# A minibinder for a FAS1 domain-containing protein from Asaia

The binder covered a patch of loops and helices on its target, a FAS1 domain-containing protein from Asaia. A loop leucine and two phenylalanines gave the patch its nonpolar surface, with acidic and basic side chains around them. The 69-residue minibinder met it mainly through helices 2 and 4.

Target sequence: MYHASTKSETSSPVAYQEPPTFSFSDRPLLDNISASLELADYRKALRQSAMFARLGRNGPFTVFAIPNEPFERYAAQVPGGLMNPQNATTLRQILGYTIVRGNWSPARLNATMKRLKSDRIALKTLGGDALTVQRDASSGQFTLVNMTGRVARIWLNGAPQSNGTLYITQDILPPRG

Starting binder sequence: SKEELEKQYKELLRATIAKIKKKPGNKYAQYILEMLDDNPALIQGKVGKYSEAELKNIITDFRKYKAKI

A model of the two together, with the target as the first chain:
Amino acid sequence: MYHASTKSETSSPVAYQEPPTFSFSDRPLLDNISASLELADYRKALRQSAMFARLGRNGPFTVFAIPNEPFERYAAQVPGGLMNPQNATTLRQILGYTIVRGNWSPARLNATMKRLKSDRIALKTLGGDALTVQRDASSGQFTLVNMTGRVARIWLNGAPQSNGTLYITQDILPPRG
Amino acid sequence: SKEELEKQYKELLRATIAKIKKKPGNKYAQYILEMLDDNPALIQGKVGKYSEAELKNIITDFRKYKAKI
Repeated sequence: MYHASTKSETSSPVAYQEPPTFSFSDRPLLDNISASLELADYRKALRQSAMFARLGRNGPFTVFAIPNEPFERYAAQVPGGLMNPQNATTLRQILGYTIVRGNWSPARLNATMKRLKSDRIALKTLGGDALTVQRDASSGQFTLVNMTGRVARIWLNGAPQSNGTLYITQDILPPRG
Repeated sequence: SKEELEKQYKELLRATIAKIKKKPGNKYAQYILEMLDDNPALIQGKVGKYSEAELKNIITDFRKYKAKI
């Protein structure tokens, strides 16, 4: 007989749990993503789509990086595989949806929500589609909502980078579907 | 100490490369190889530029993925 791990009911245990990878505030996004083993599929996808080097040059950026397990889970459901060149347009749409210009730190998200008297902010992603950041009133944690209402939770409420903010998602989130 | 962590990393790198050579095509071995390709200092064992905290995290993450090979 065993007991399930205790969930924290005082705040979202997912958002306060250590993310599956580390990052350091005095490094840019490119360096932190390059050093992460847990973001290997995401990094490979960015490089394959000619988007990776951009994260090291311009900024600031906000990145909602996808760890290996949810990336692979979604990729396996795409006919031919998400990384297959036949799916390059779909891959670029997904990756463009993970990147927002500007430094959307947790502090900026909270301040903007307070100013707008809203628990939701729509961010224009690099791919052009709107990504909604939603704050749970009881826990103060952020979740992501796509254009069709699908929700992705995050592991970390934003890690500062020298050129932006890094969030680690728990699911892949296409713009639609 | 930082010096001890650098020694640990070099030993871990050597042992990891040996393990990778025994298991061509292993997914986790490929993750490590791709990361090393992106980070010349890590593949060369020249990790002095990393802080003690950074190197601790690098070693932990490296051990986690080596164990999956």

All structures and effects on binding described here came from computational prediction, with no laboratory measurement. Each candidate carried one substitution and was compared with the working design, the best sequence up to that point.

## Helices 2 and 3

The first candidate carried K27S in helix 2, where the lysine had rested against the target's E72 and formed a salt bridge with it. Predicted binding was reduced, and the starting sequence remained the working design. The complex could not be modelled reliably, so the serine's contacts were unknown, although loss of the charge pair was a plausible cause.

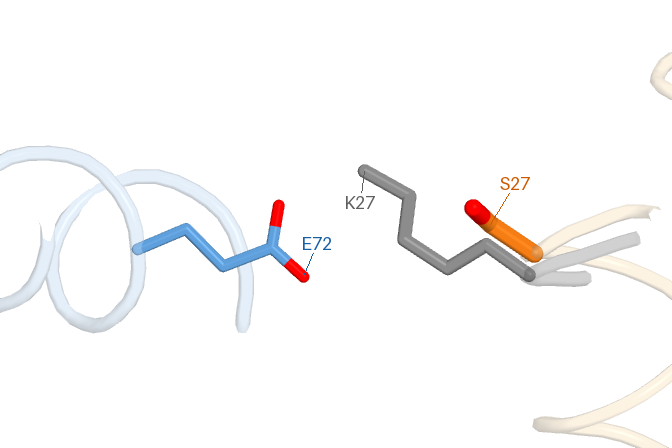
K27S beside the target's E72, with the old side chain in gray, the new one in orange and the target in blue. Here and below, any dashes link polar atoms that lie close in one sampled model; the text counts only contacts that most of the models share.

I43K replaced a helix 3 isoleucine that had no consistent contact with the target. Predicted binding was greatly improved, and this candidate became the working design. The lysine found no lasting partner on the target either, so the contacts did not explain the gain. An effect on the binder's own fold or charge was possible.

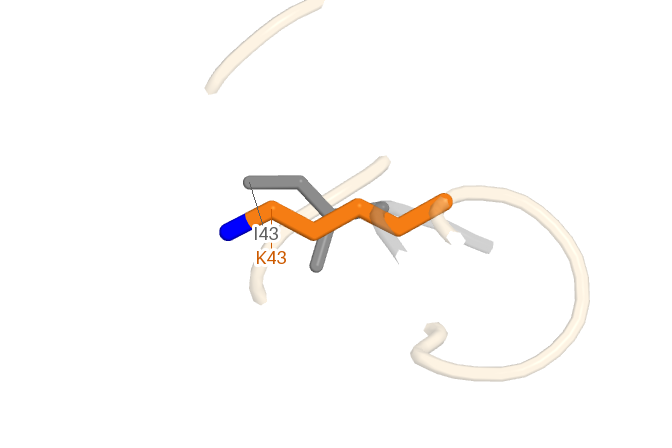
I43K, with no target residue near enough to be drawn.

## Where helices 2 and 4 meet the target

In helix 4, F62Y added a hydroxyl to a ring that only grazed the target's L37. This reduced predicted binding, and phenylalanine stayed. The tyrosine made similarly marginal contact, while the binder's D61 stopped resting against L37, suggesting that the larger, more polar ring disturbed its neighbor.

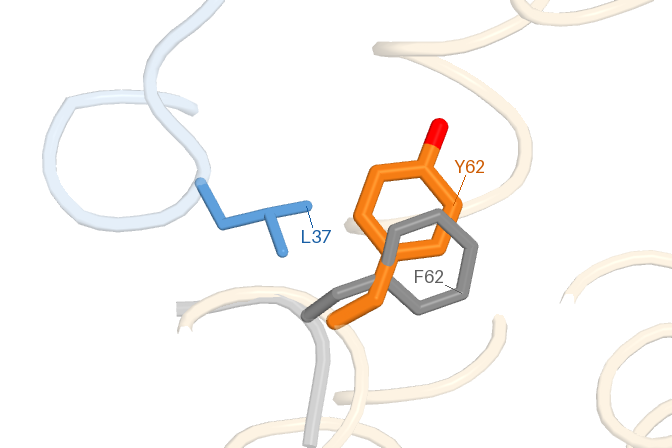
F62Y near the target's L37.

The binder's Y31, in helix 2, lay against the target's A40, D41 and N68 and hydrogen-bonded to D41 and E72. With Y31R, predicted binding was essentially unchanged, and tyrosine was retained. Arginine still touched A40 and N68 and formed salt bridges with both acids. Losses in helix 4, including contacts from K64 and Y65 to the target's E38, may have offset that good charge match.

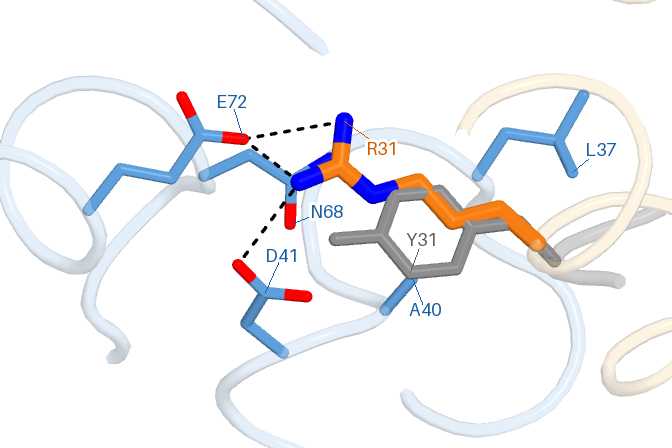
Y31R among the target's L37, A40, D41, N68 and E72.

D38E lengthened a helix 2 acid that, in this working design, was paired with the target's R47. Predicted binding stayed about the same, and the substitution was not kept. Glutamate preserved the salt bridge and also leaned on the target's R43, so charge seemed to matter more than length.

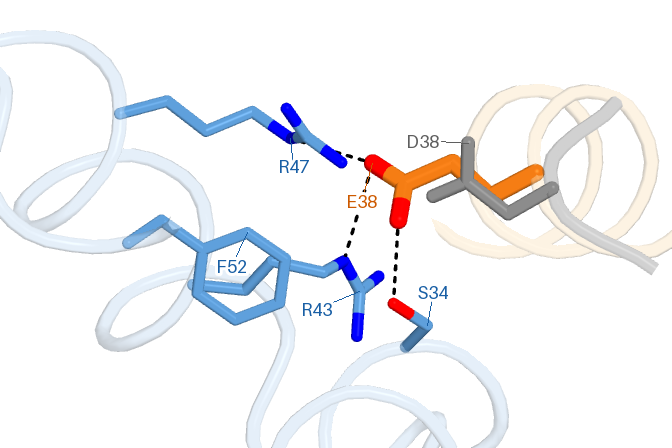
The binder's D38E with the target's S34, R43, R47 and F52.

D61Q changed a helix 4 aspartate that touched the target's F22 and L37 and hydrogen-bonded to the L37 backbone. Predicted binding was improved, and D61Q joined I43K in the working design. Glutamine kept those contacts, reached the target's S36 and added a hydrogen bond to the backbone of its A35. A longer, neutral amide that both donates and accepts hydrogen bonds probably suited this exposed backbone better.

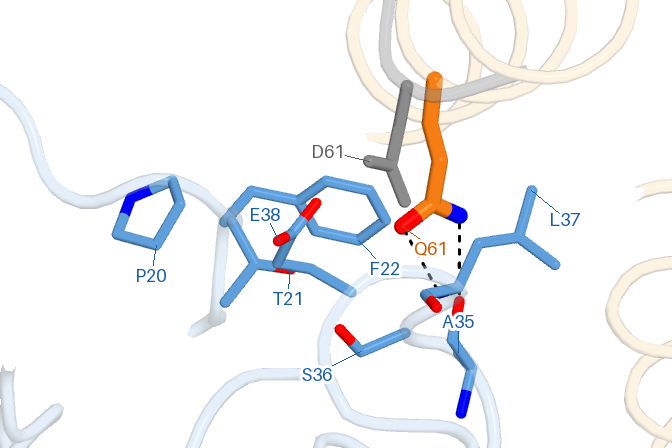
D61Q with the target's F22, A35, S36, L37 and neighboring residues.

## Around the target's L37 loop and its charged flanks

I32M exchanged a branched helix 2 side chain, in contact with the target's L37, for a flexible one. It left predicted binding effectively unchanged, so isoleucine remained. Methionine also touched L37, and the binder's F62 gained contact there, while its N57 and Q61 lost contact with the target's F22. Either nonpolar residue appeared able to cover the leucine.

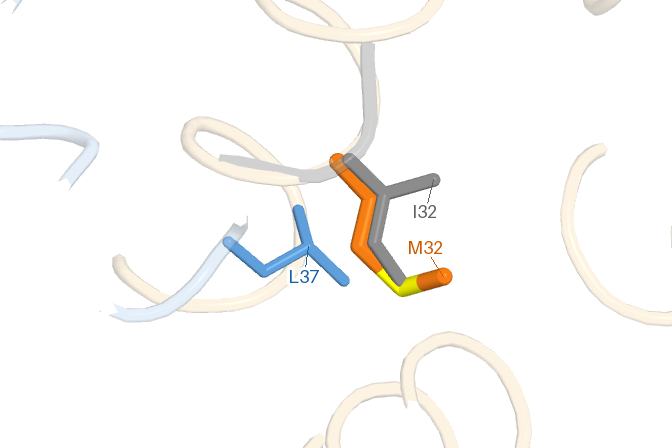
I32M against the target's L37.

Q61R put a long, positive side chain in place of the glutamine bonded to the target's backbone at A35 and L37. Predicted binding was sharply reduced, and glutamine was kept. Arginine touched only the target's F22, and the binder's Y65 lost its hydrogen bond to the target's N68. The arginine was probably too large to fit against the backbone.

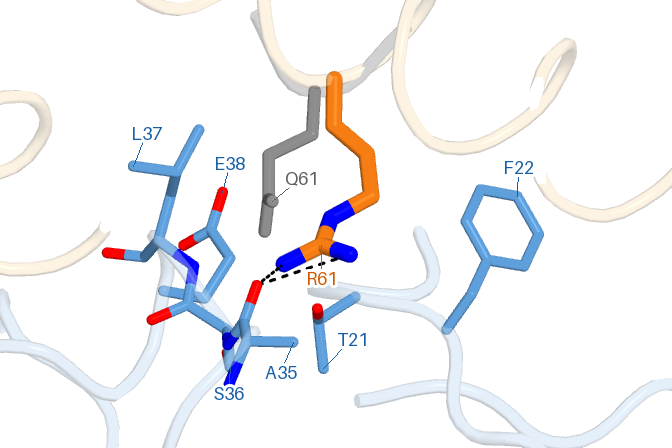
Q61R with the target's T21, F22 and A35 through E38.

D38E was tried again with Q61 present, the aspartate now pairing with both R43 and R47 of the target. Once more predicted binding was about level, and aspartate stayed. Glutamate held both salt bridges and lay against R43, consistent with either acid serving these arginines.

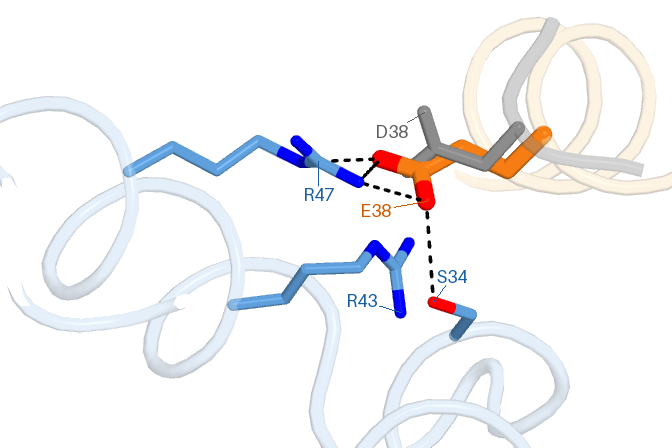
The binder's D38E beside the target's S34, R43 and R47.

Q61L swapped the backbone-bonding glutamine for a nonpolar residue of similar size. The candidate had reduced predicted binding and was set aside. Leucine touched the target's T21, L37 and E38, but its side chain could form no hydrogen bonds, and surface contact apparently did not make up for them.

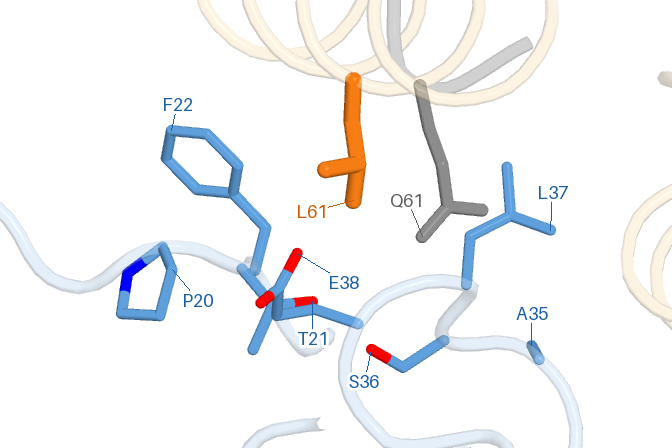
Q61L with the target's P20 through F22 and A35 through E38.

K27Y placed an aromatic ring where the binder's lysine paired with the target's E72. Predicted binding was reduced, so lysine remained. Tyrosine still lay against E72 but made no salt bridge, and the binder's Q61 lost contact with the target's S36. Together with K27S, this suggested that the positive charge was useful.

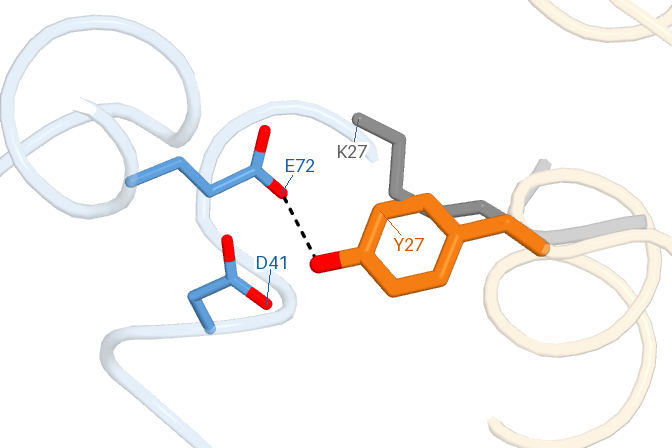
K27Y near the target's D41 and E72.

Q61Y brought a ring to the position where glutamine touched the target's F22, S36 and L37. A large reduction in predicted binding followed, and the working design stood. Tyrosine lay against the target's P20, T21 and F22, with no bonds to the A35 or L37 backbone. Like arginine, it seemed too bulky for the space glutamine had filled.

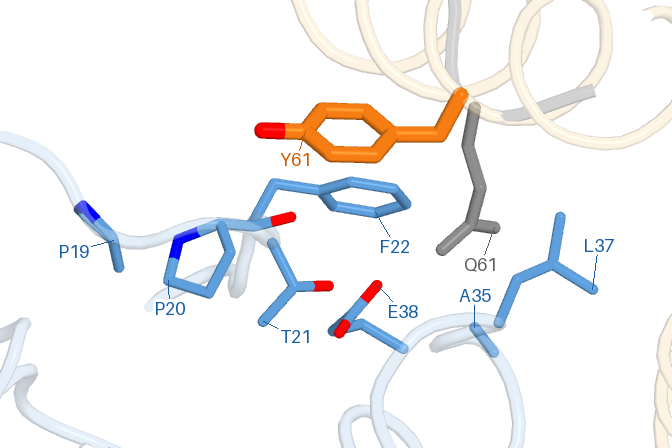
Q61Y with the target's P19 through F22, A35, L37 and E38.

D38A removed the binder carboxylate that bridged the target's R43 and R47. Predicted binding was reduced, and the acid was retained. Alanine had no persistent target contact, and the neighboring N39 lost its hydrogen bond to the target's S34 backbone. Since glutamate had been tolerated, the missing negative charge was the likely cause.

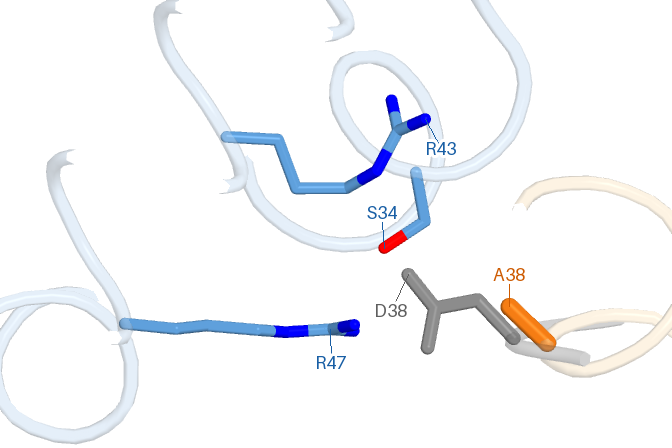
The binder's D38A with the target's S34, R43 and R47.

## Along helix 4

F62Y returned, now next to Q61, again replacing a phenylalanine that brushed the target's L37. This time predicted binding was greatly reduced, and the candidate was dropped. Tyrosine made firmer contact with L37, but the binder's K27 lost its hold on the target's E72, including the salt bridge. Accommodating the hydroxyl may have shifted how the binder's helices sat on the target.

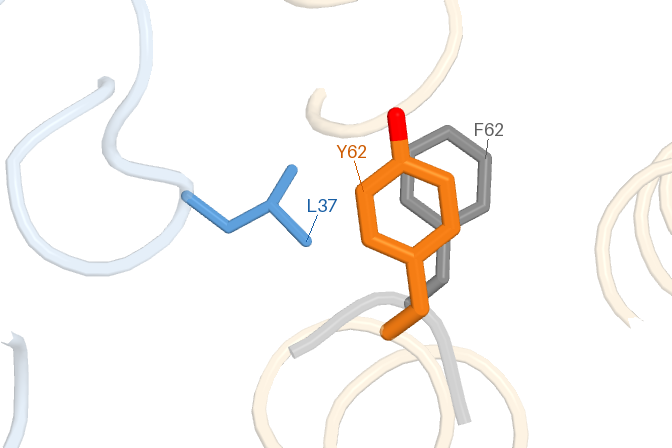
F62Y beside the target's L37.

The binder's Y65 rested on the target's L37 and E38 and hydrogen-bonded to E38 and N68. Y65V reduced predicted binding and was not carried forward. Valine kept only the L37 contact, presumably because it lacked the reach and the hydroxyl to engage the polar residues.

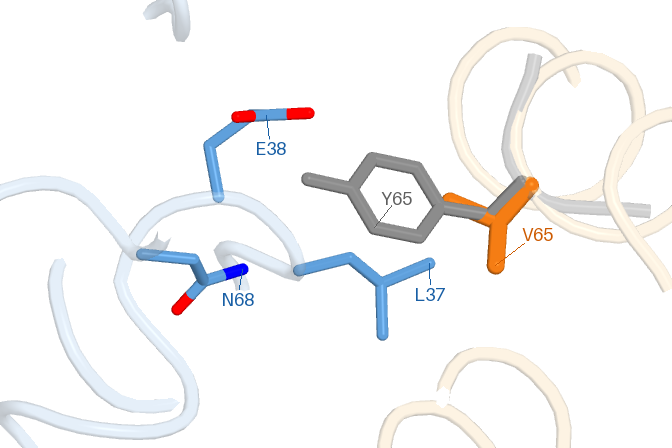
Y65V with the target's L37, E38 and N68.

E54N replaced a glutamate that touched the target's F24 and paired with its R27, but also sat near the negative charge of its D26. Predicted binding was reduced, leaving glutamate in place. Asparagine made only a hydrogen bond to the target's S23 backbone, and the binder's K49 came close to the similarly positive R27. Losing the salt bridge and ring contact probably outweighed any relief from D26.

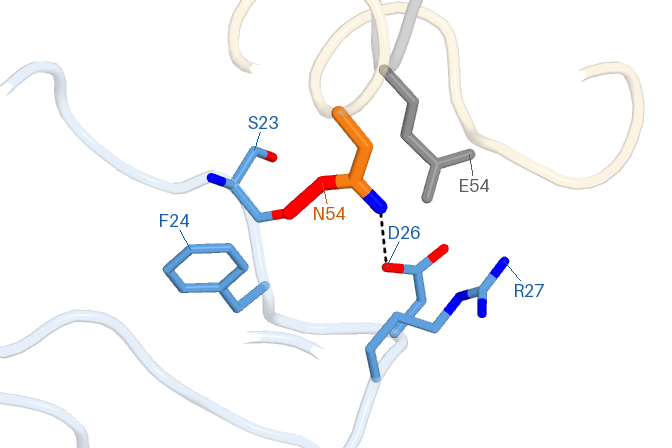
E54N among the target's S23, F24, D26 and R27.

Q61A cut the glutamine that reached the target's A35 and L37 backbone down to a methyl group. With predicted binding reduced, the substitution was discarded. Alanine scarcely reached L37 and made neither hydrogen bond. Excess bulk could not account for this result, which strengthened the inference that the bonds mattered.

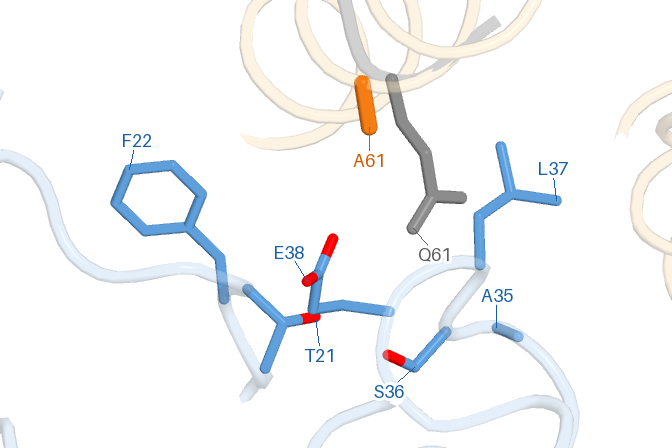
Q61A with the target's T21, F22 and A35 through E38.

F62I put a smaller, branched nonpolar residue in place of the ring that skimmed the target's L37. Predicted binding was improved, and the substitution entered the working design. Isoleucine hardly touched L37 either. The binder's A53 gained contact with the target's F24, while its N57 and Q61 lost contact with the target's F22, and Q61 also with S36. These mixed changes gave no clear explanation, though isoleucine may have fitted better within the binder.

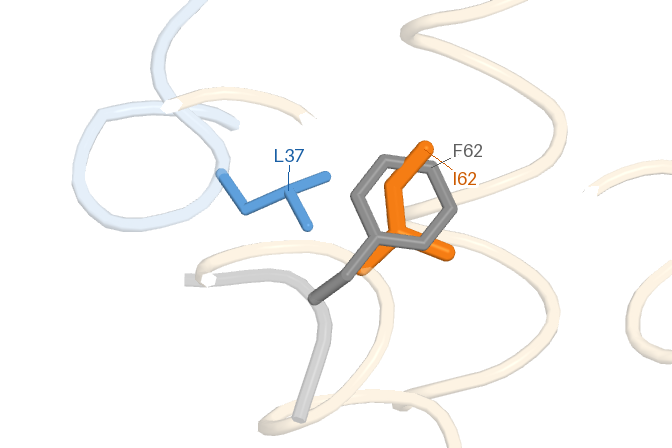
F62I near the target's L37.

## The interface as a whole

The best design combined I43K, D61Q and F62I. Its predicted binding was greatly improved over the start, and its interface was modelled with confidence.

Final binder sequence: SKEELEKQYKELLRATIAKIKKKPGNKYAQYILEMLDDNPALKQGKVGKYSEAELKNIITQIRKYKAKI

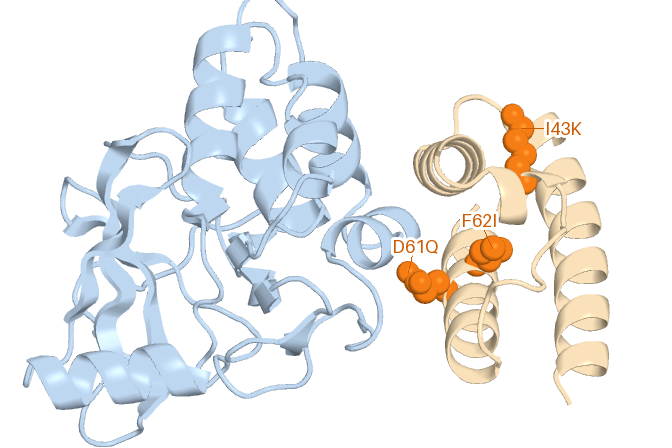
The final complex, with the target in pale blue, the binder in pale orange and the side chains changed by I43K, D61Q and F62I as orange spheres.

The predictions favored a binder that surrounded the target's L37 with nonpolar surface, here from I32, M35 and Y65, and used glutamine at position 61 to bond to the nearby target backbone. Tyrosine was preferred to valine at 65, where it also reached the target's E38. Methionine was tolerated at binder position 32, as was arginine in place of Y31.

Around that center, the predictions favored complementary charges: lysine at binder position 27 for the target's E72, either acid at 38 for its R43 and R47, and glutamate at 54 for its R27. They also favored lysine at 43 and isoleucine at 62, despite little or no direct contact. They disfavored removing those paired charges, placing tyrosine at 62, or replacing Q61 with alanine, leucine or, especially, a bulky arginine or tyrosine.